# Shaping a minibinder against a Brevibacterium acetyltransferase

The target, a GNAT-family acetyltransferase from Brevibacterium: MNFRGATEPSTSQLLEPFLLQCINWSGTNTSFDELDQQARSYVEDWGREGDHALIAWDGDKAVGAAWARFLPNGYGYIADDIPELGVAVIPEYQGRGIATKLISKLHAKLYDEGIESVCLSVNHGNPAAALFAQLGYITAGESGNSSLMIASI

The starting design, a 68-residue minibinder: QPINLEDPFLKLARGEKLPENSRAYVADPKGKKIFIKVALFLAKRGEEEGNELKKAAYDRALENLKKF

The predicted pose of the binder on its target:
């Protein structure tokens, strides 16, 4: 398994299926074209200042991704100096610690850039909340059907 | 213990003991700084919602954070 940074504008397209997996966590079939601007902003126009993405590769197959972006209008927004994190691993590759490695490596990259914390929004009932808690994320409030979580890195 | 079982900011507001993970987090100056930012955010959101009880609770959490 190769973990590689992704910085090119084409990273947007590479992240799209992983964003959709986050959105469709409960088994829905929302397509990228159905997303509103708020959801699309998590991956579109990749290459902004502060963007970081890490892809897990099995040969030529992208099997997982973790990414971070400053999102003033994001679902998990807390403060301007706290980026939001997204993470997904395709079902066939889940249960192998790939998400943990992606998140840990992404945190290290953010730390090297002087970032002190990372936040996210996770829907109620999503099993990923337990993973985030194990990685040191704490609940920072509620927003609709989601919990806001934050970690010091 | 995972801190997602109870809201640590409401525990702070009530003067209750924080779970071990939250307590260790705020003992670190970086973690305390983040707790302060979150409490400010939650208080502002309570004010914007017109929820005076929620705003007051998070303002009290901020006051109690200064004691760490």
């Amino acid at each position: 398994m190769n973990f590689r940074g992704a910085t090119e504008p084409s990273t947007s397209q590479l992240l799209e299926p992983f964003l959709l997996q986050c959105i469709n966590w409960s088994g829905t079939n929302t397509s990228f074209d159905e997303l509103d601007q708020q959801a699309r902003s998590y991956v579109e126009d990749w290459g902004r200042e502060g963007d970081h993405a890490l892809i897990a590769w099995d040969g030529d197959k992208a099997v997982g991704a973790a990414w971070a972006r400053f999102l003033p209008n994001g679902y998990g927004y807390i403060a301007d100096d706290i980026p939001e994190l997204g993470v997904a691993v395709i079902p066939e590759y889940q249960g192998r610690g790939i998400a943990t490695k992606l998140i840990s490596k992404l945190h290290a990259k953010l730390y090297d850039e002087g970032i002190e914390s990372v936040c996210l929004s996770v829907n109620h009932g999503n099993p990923a909340a337990a993973l985030f808690a194990q990685l040191g994320y704490i609940t920072a409030g509620e927003s609709g059907n989601s919990s806001l979580m934050i970690a010091s890195i | 213990q995972p801190i997602n079982l109870e809201d640590p900011f409401l525990k702070l507001a009530r003067g209750e003991k924080l779970p071990e993970n939250s307590r260790a987090y705020v003992a670190d100056p970086k973690g305390k700084k983040i707790f302060i930012k979150v409490a400010l955010f939650l208080a502002k959101r309570g004010e914007e919602e017109g929820n005076e009880l929620k705003k007051a609770a998070y303002d009290r959490a901020l006051e109690n954070l200064k004691k760490f």

The site combines β-strands, bearing target Ile138, Ala140, Leu148 and Ile150, with loops carrying Tyr77, Ile78, Asp81 and Glu116. The binder's third helix covers the nonpolar surface with residues including Ile34, Val38 and Phe41, while its Lys33 and Lys37 form salt bridges with target Glu116 and Asp81, respectively.

None of these binders has been made or assayed, so all structures and binding effects are predictions. Each variant is built from, and compared with, the best design so far, called the baseline.

## 1. Pro8Ala

Pro8Ala, in the binder's first helix, is predicted to improve binding greatly. Proline only grazes target Thr139, and alanine has no lasting contact, but the pose shifts. Binder Ile3 gains a backbone hydrogen bond with target Thr139, Asn4 rests against that threonine, and Leu5 meets target Ile138. Binder Tyr25 meanwhile releases target Ala151 and Ser152. Removing proline's rigid ring probably lets the N-terminal segment settle along the strand. This variant becomes the baseline.

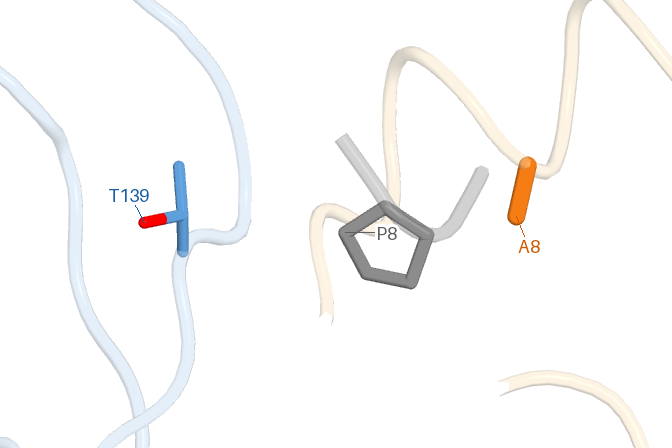
Pro8Ala beside target Thr139, with the old side chain in gray, the new in orange and the target in blue. Each close-up shows one of several predicted models, with close polar atoms joined by dashes; the text counts only contacts that most of the models share.

## 2. Arg60Lys and Phe68Gln

With Arg60Lys in the fourth helix and Phe68Gln at the C-terminus, predicted affinity is far lower. Neither original residue steadily touches the target, yet the variant has no reliable pose. Contacts do not explain the loss, and the baseline stands.

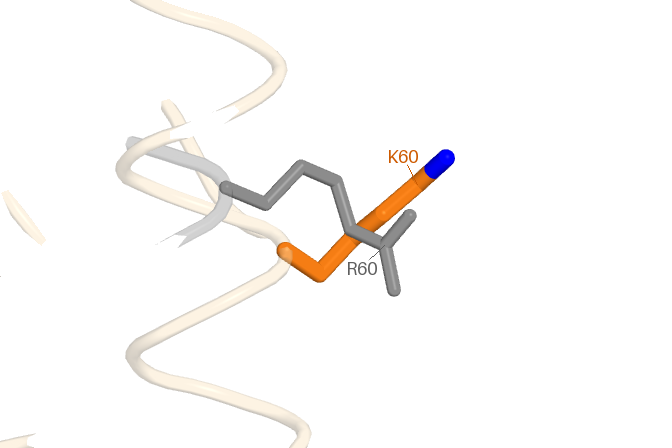
Arg60Lys, with the variant superimposed on the baseline pose.

## 3. Asn4Tyr, Glu6Ser and Lys11Arg

Asn4Tyr in the N-terminal loop, with Glu6Ser and Lys11Arg in the first helix, is predicted to impair binding severely. In the baseline, binder Glu6 pairs its backbone with target Ala140, lies against Gly141 and hydrogen-bonds to the backbone of Glu142. Serine merely brushes target Thr139 and Ala140, perhaps because it lacks glutamate's reach. Binder Tyr4 keeps the Thr139 contact, and position 11 stays off the interface. The swaps are dropped.

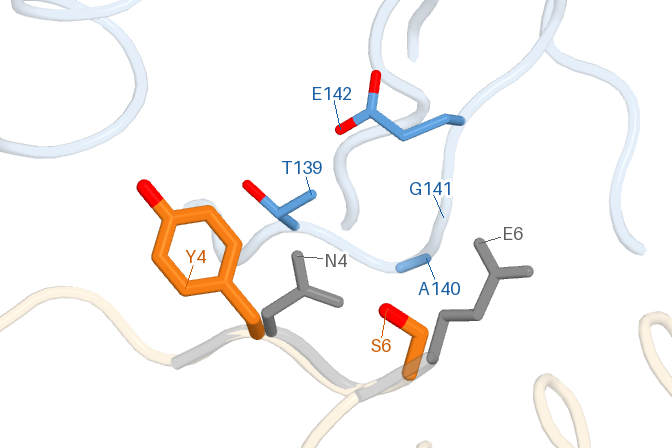
Glu6Ser and Asn4Tyr beside target Thr139 through Glu142.

## 4. Ile3His, Leu5Phe and Ile34Trp

Combining Ile3His, Leu5Phe and Ile34Trp lowers predicted affinity sharply. Binder Ile3 and Leu5 originally cover target Ile138, while binder Ile34 fits against target Ser117, Ile150 and Ser152. No dependable pose emerges after the swaps. Aromatic rings may crowd surfaces suited to aliphatic chains, though no single swap can be blamed. The baseline is retained.

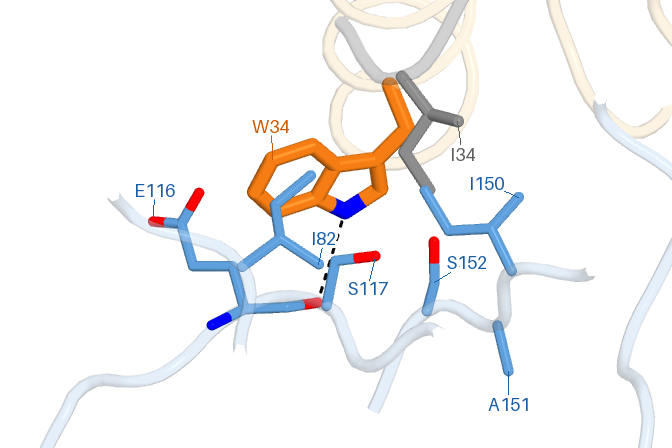
Ile34Trp among target Ile82, Glu116, Ser117 and Ile150 through Ser152.

## 5. Phe68Gln

On its own, Phe68Gln is predicted to impair binding greatly. The phenylalanine has no stable target contact, but without it the binder cannot be placed with confidence. Its ring may support the binder's own fold in a way polar glutamine cannot. This swap is enough to account for variant 2, and Phe68 stays.

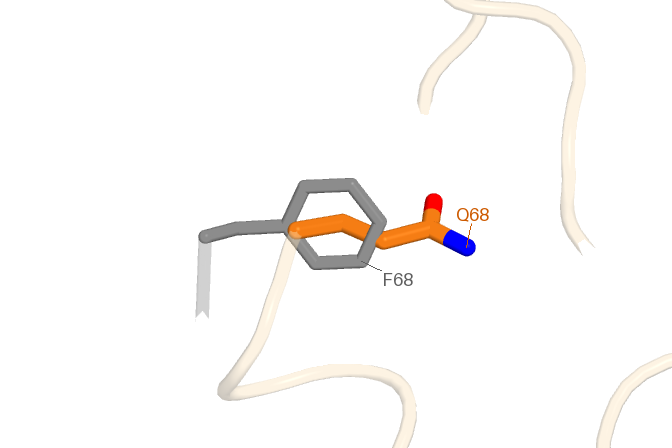
Phe68Gln, with the variant overlaid on the baseline pose.

## 6. Glu48Lys and Asn51Ser

Glu48Lys in the third helix and Asn51Ser in the following loop leave predicted affinity about the same. Neither position engages the target before or after, which may be why even a charge reversal is tolerated. Neither swap is adopted here.

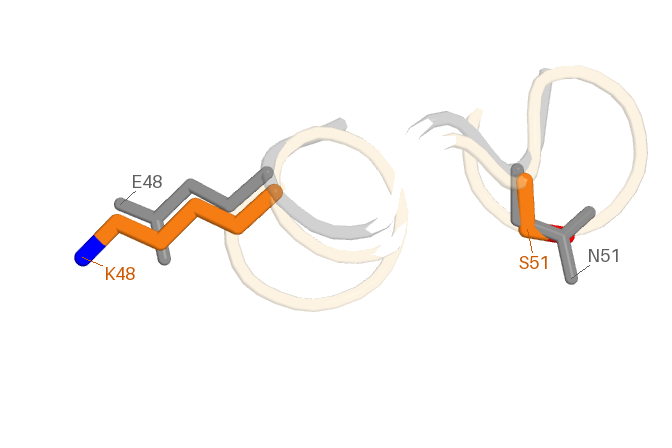
The binder swaps Glu48Lys and Asn51Ser.

## 7. Ile3Val, Glu6Lys and Ile34Met

For Ile3Val, Glu6Lys and Ile34Met together, predicted affinity is much lower. Valine still touches target Ile138 but loses the backbone bond to Thr139. Lysine keeps only target Gly141, and methionine gives up target Ser117. Binder Val38 also leaves target Ile78. The interface appears to loosen along both the N-terminal segment and the third helix, and the variant is set aside.

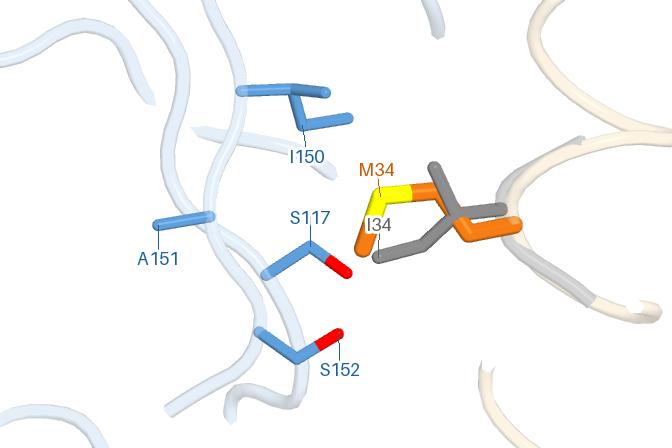
Ile34Met against target Ser117, Ile150, Ala151 and Ser152.

## 8. Leu5Gln and Lys30Glu

The pair Leu5Gln and Lys30Glu is predicted to impair binding heavily. Glutamine lies against target Thr139 and Ala140 but lacks leucine's Ile138 contact and backbone bond to Thr139. Binder Ile3 and Asn4 also let go, suggesting that a polar side chain anchors this segment poorly. In the third helix, Glu30 gains a hydrogen bond to target Ser152, and binder Ile34 and Phe35 reach target Ile138, apparently without compensating. The baseline holds.

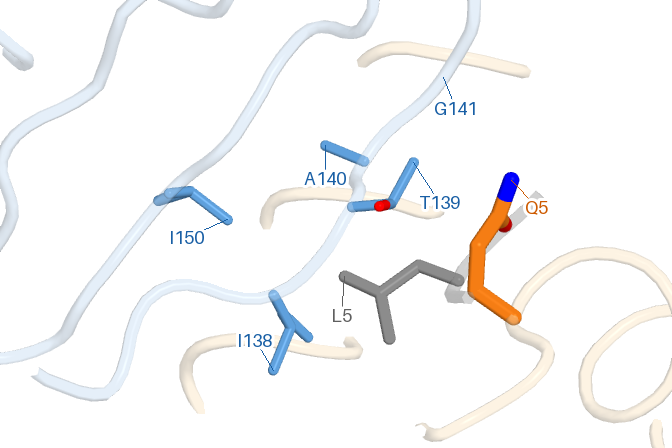
Leu5Gln near target Ile138 through Gly141 and Ile150.

## 9. Asn4Tyr and Glu6Arg

Asn4Tyr with Glu6Arg gives a far lower predicted affinity. Both positions disengage, and binder Ile3 loses its bond to target Thr139. Arginine's side chain cannot accept a hydrogen bond from a backbone amide as glutamate's can, a plausible reason for losing target Glu142, although the tyrosine may contribute. Both swaps are discarded.

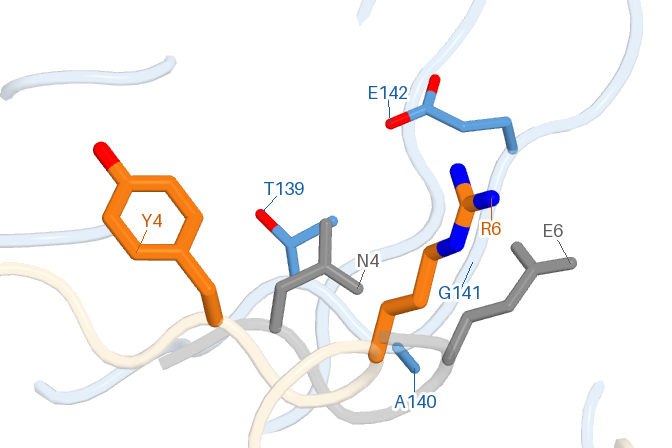
Glu6Arg and Asn4Tyr alongside target Thr139 through Glu142.

## 10. Ile3Gln, Asn4Gln and Phe41Tyr

Together, Ile3Gln, Asn4Gln and Phe41Tyr are predicted to impair binding greatly. Tyrosine preserves phenylalanine's contacts with target Tyr77, Ile78 and Leu148. The glutamines only skim the strand, however, and binder Glu6 loses its hold on target Ala140 through Glu142. This points toward the N-terminal swaps without clearing the tyrosine. None is kept.

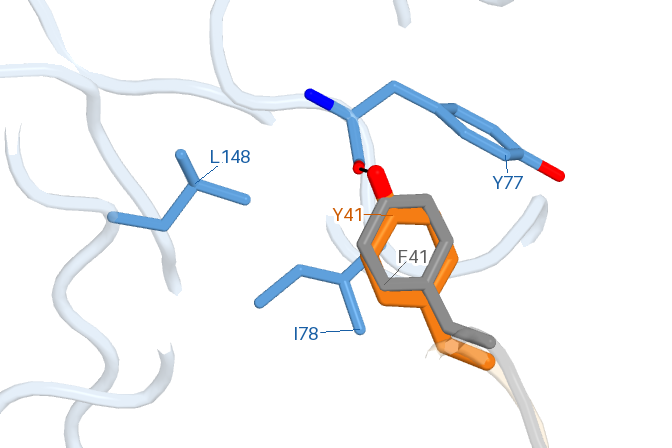
Phe41Tyr with target Tyr77, Ile78 and Leu148.

## 11. Ala27Ser and Phe68Gln

When Ala27Ser, in the second helix, accompanies Phe68Gln, predicted affinity is far lower. Neither original residue has a lasting target contact, and the variant's pose is uncertain. Because Phe68Gln does the same alone, this says little about the serine. The baseline is unchanged.

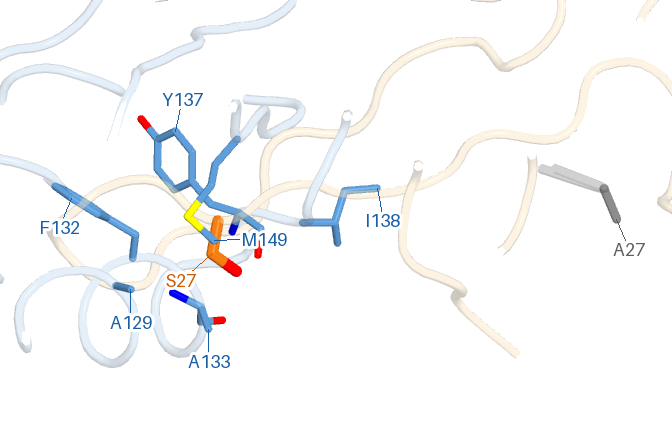
Ala27Ser overlaid on the baseline pose, with target Ala129, Phe132, Ala133, Tyr137, Ile138 and Met149.

## 12. Phe41Ile

The single swap Phe41Ile is predicted to impair binding severely. From the third helix, phenylalanine spans target Tyr77, Ile78 and Leu148, whereas isoleucine reaches only Ile78. Binder Arg45 also moves its hydrogen bond from the backbone of target Glu142 to that of Tyr77. Hydrophobicity alone seems insufficient, as this patch appears to need a broad, flat ring. Phe41 is retained.

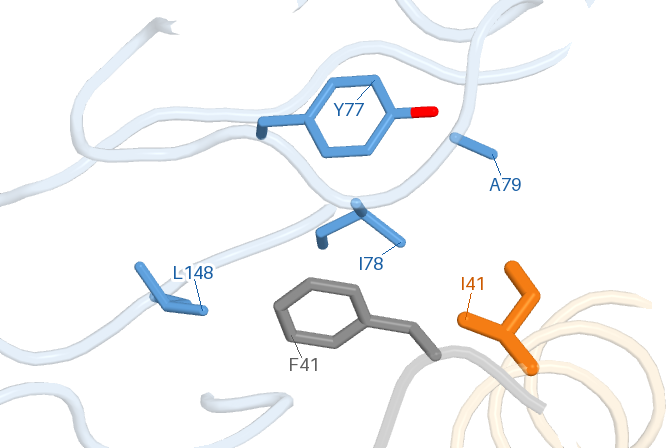
Phe41Ile beside target Tyr77, Ile78, Ala79 and Leu148.

## 13. Leu5Tyr and Glu6Lys

With Leu5Tyr and Glu6Lys, predicted affinity falls steeply. Tyrosine lies along target Thr139 through Gly141, without leucine's Ile138 contact or backbone bond, and lysine finds no steady partner. Binder Ile3 and Asn4 lose their hold on target Thr139. The larger ring, the reversed charge or both may disturb the strand pairing. The variant is rejected.

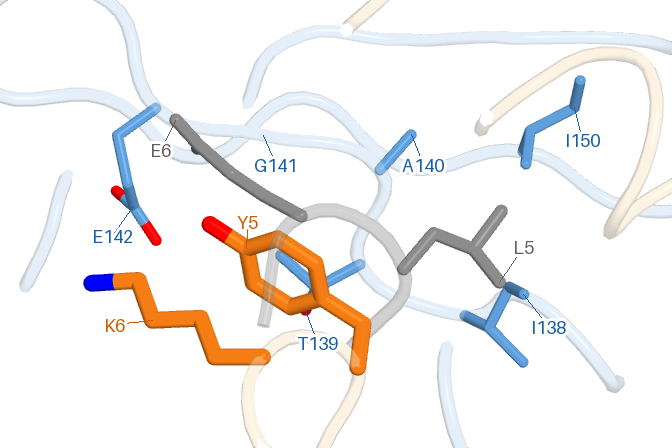
Leu5Tyr and Glu6Lys with target Ile138 through Glu142 and Ile150.

## 14. Ile3Tyr, Lys30His and Arg45Tyr

The combination of Ile3Tyr, Lys30His and Arg45Tyr is predicted to impair binding greatly. In the baseline, binder Ile3 engages target Ile138 and Thr139, binder Lys30 grazes the target's C-terminus, and binder Arg45 bonds to the backbone of target Glu142. Rigid rings may suit these roles poorly, but without a trustworthy pose the cause is unresolved. The baseline stands.

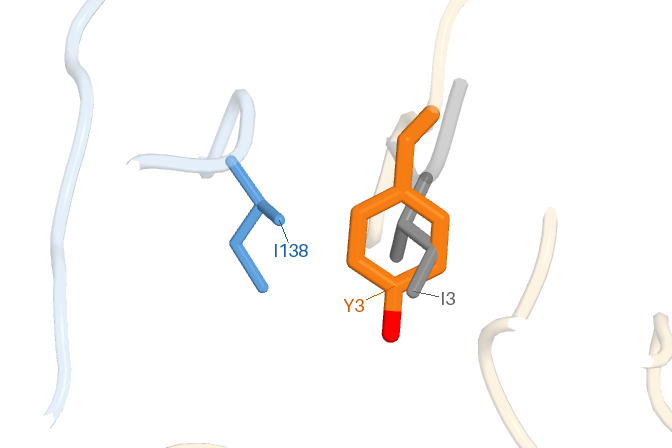
Ile3Tyr next to target Ile138.

## 15. Ala27Ser and Leu40Glu

Ala27Ser, paired with Leu40Glu in the third helix, is predicted to improve binding. Neither position holds the target before or after, so the effect appears indirect. Binder Lys30 gains a hydrogen bond to the backbone of target Ile153, and binder Val38 gains contact with target Ile150, while binder Glu6 loses its backbone bond to target Ala140. The more polar residues may adjust how the helices sit, but neither can be credited alone. Both enter the baseline.

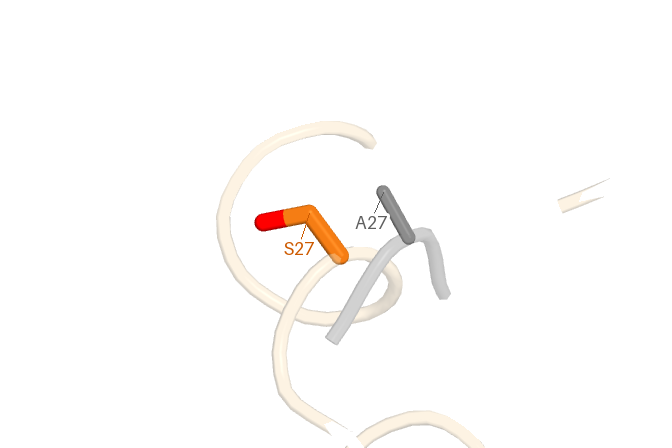
The binder swap Ala27Ser.

## 16. Leu5Ile, Phe9Leu and Glu48Lys

After Leu5Ile, Phe9Leu and Glu48Lys, predicted affinity is higher. Isoleucine keeps leucine's contacts with target Ile138 and Ala140 and its backbone bond to Thr139, though it no longer nestles against that threonine. Binder Glu6 recovers its bond to target Ala140, while binder positions 9 and 48 stay off the interface. β-branched isoleucine may favor backbone pairing, but its effect is not isolated. All three swaps are carried forward.

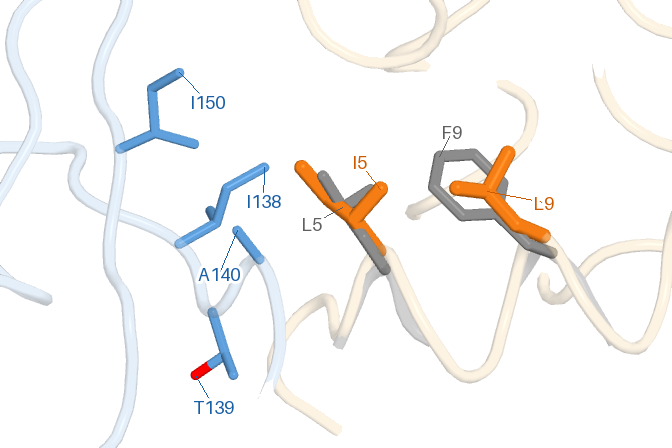
Leu5Ile and Phe9Leu with target Ile138, Thr139, Ala140 and Ile150.

## 17. Ile5Val

Ile5Val is predicted to impair binding greatly. Valine keeps none of isoleucine's steady contacts with target Ile138, Thr139 and Ala140, and the binder adopts a different pose. Both residues are β-branched, so the missing carbon probably matters for reaching the nonpolar surface. Ile5 stays.

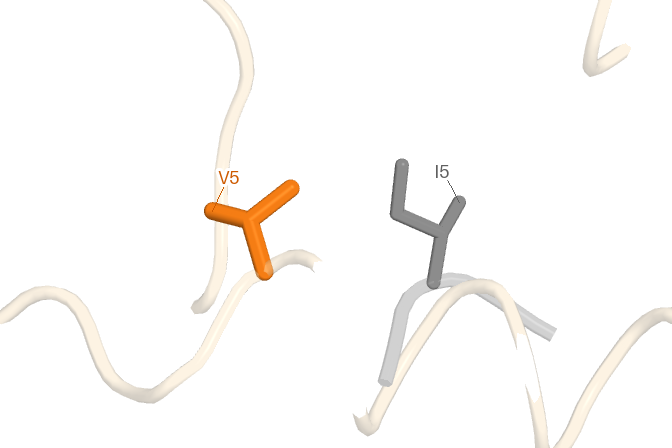
Ile5Val, with the previous binder superimposed on the new pose.

## The resulting design and the target's preferences

Variant 16 is the best design overall, with far higher predicted affinity than the start and a confidently modelled interface. It carries Leu5Ile, Pro8Ala, Phe9Leu, Ala27Ser, Leu40Glu and Glu48Lys.

Its sequence: QPINIEDALLKLARGEKLPENSRAYVSDPKGKKIFIKVAEFLAKRGEKEGNELKKAAYDRALENLKKF

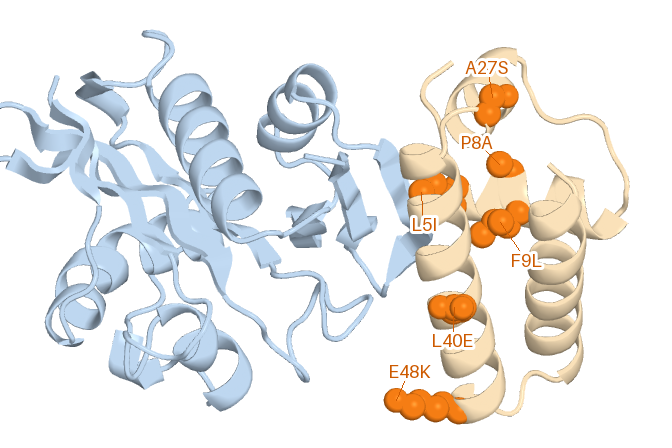
The final complex, with the target in pale blue, the binder in pale orange and side chains that differ from the start as orange spheres.

The predictions favor a binder whose N-terminal segment pairs its backbone with target Thr139 and Ala140, helped by alanine rather than proline at binder position 8. Position 5 does best with isoleucine or leucine over target Ile138 and Ala140. Aliphatic Ile3 and acidic Glu6 also appear worth keeping, although they are only ever replaced alongside other swaps.

On the third helix, the favored designs place aromatic Phe41 against target Tyr77, Ile78 and Leu148, and nonpolar Ile34 and Val38 over target Ile150. Around them, binder Lys33 and Lys37 complement target Glu116 and Asp81, and binder Arg45 bonds to the backbone of target Glu142. From the second helix, Tyr25 helps cover target Ile138. Of these residues, only Phe41 is varied alone.

The predictions argue most clearly against valine at binder position 5, isoleucine at 41 and glutamine at 68, even though that terminal position has no steady target contact. With less certainty, they disfavor polar or aromatic residues at positions 3 and 5, and short or positively charged ones at position 6.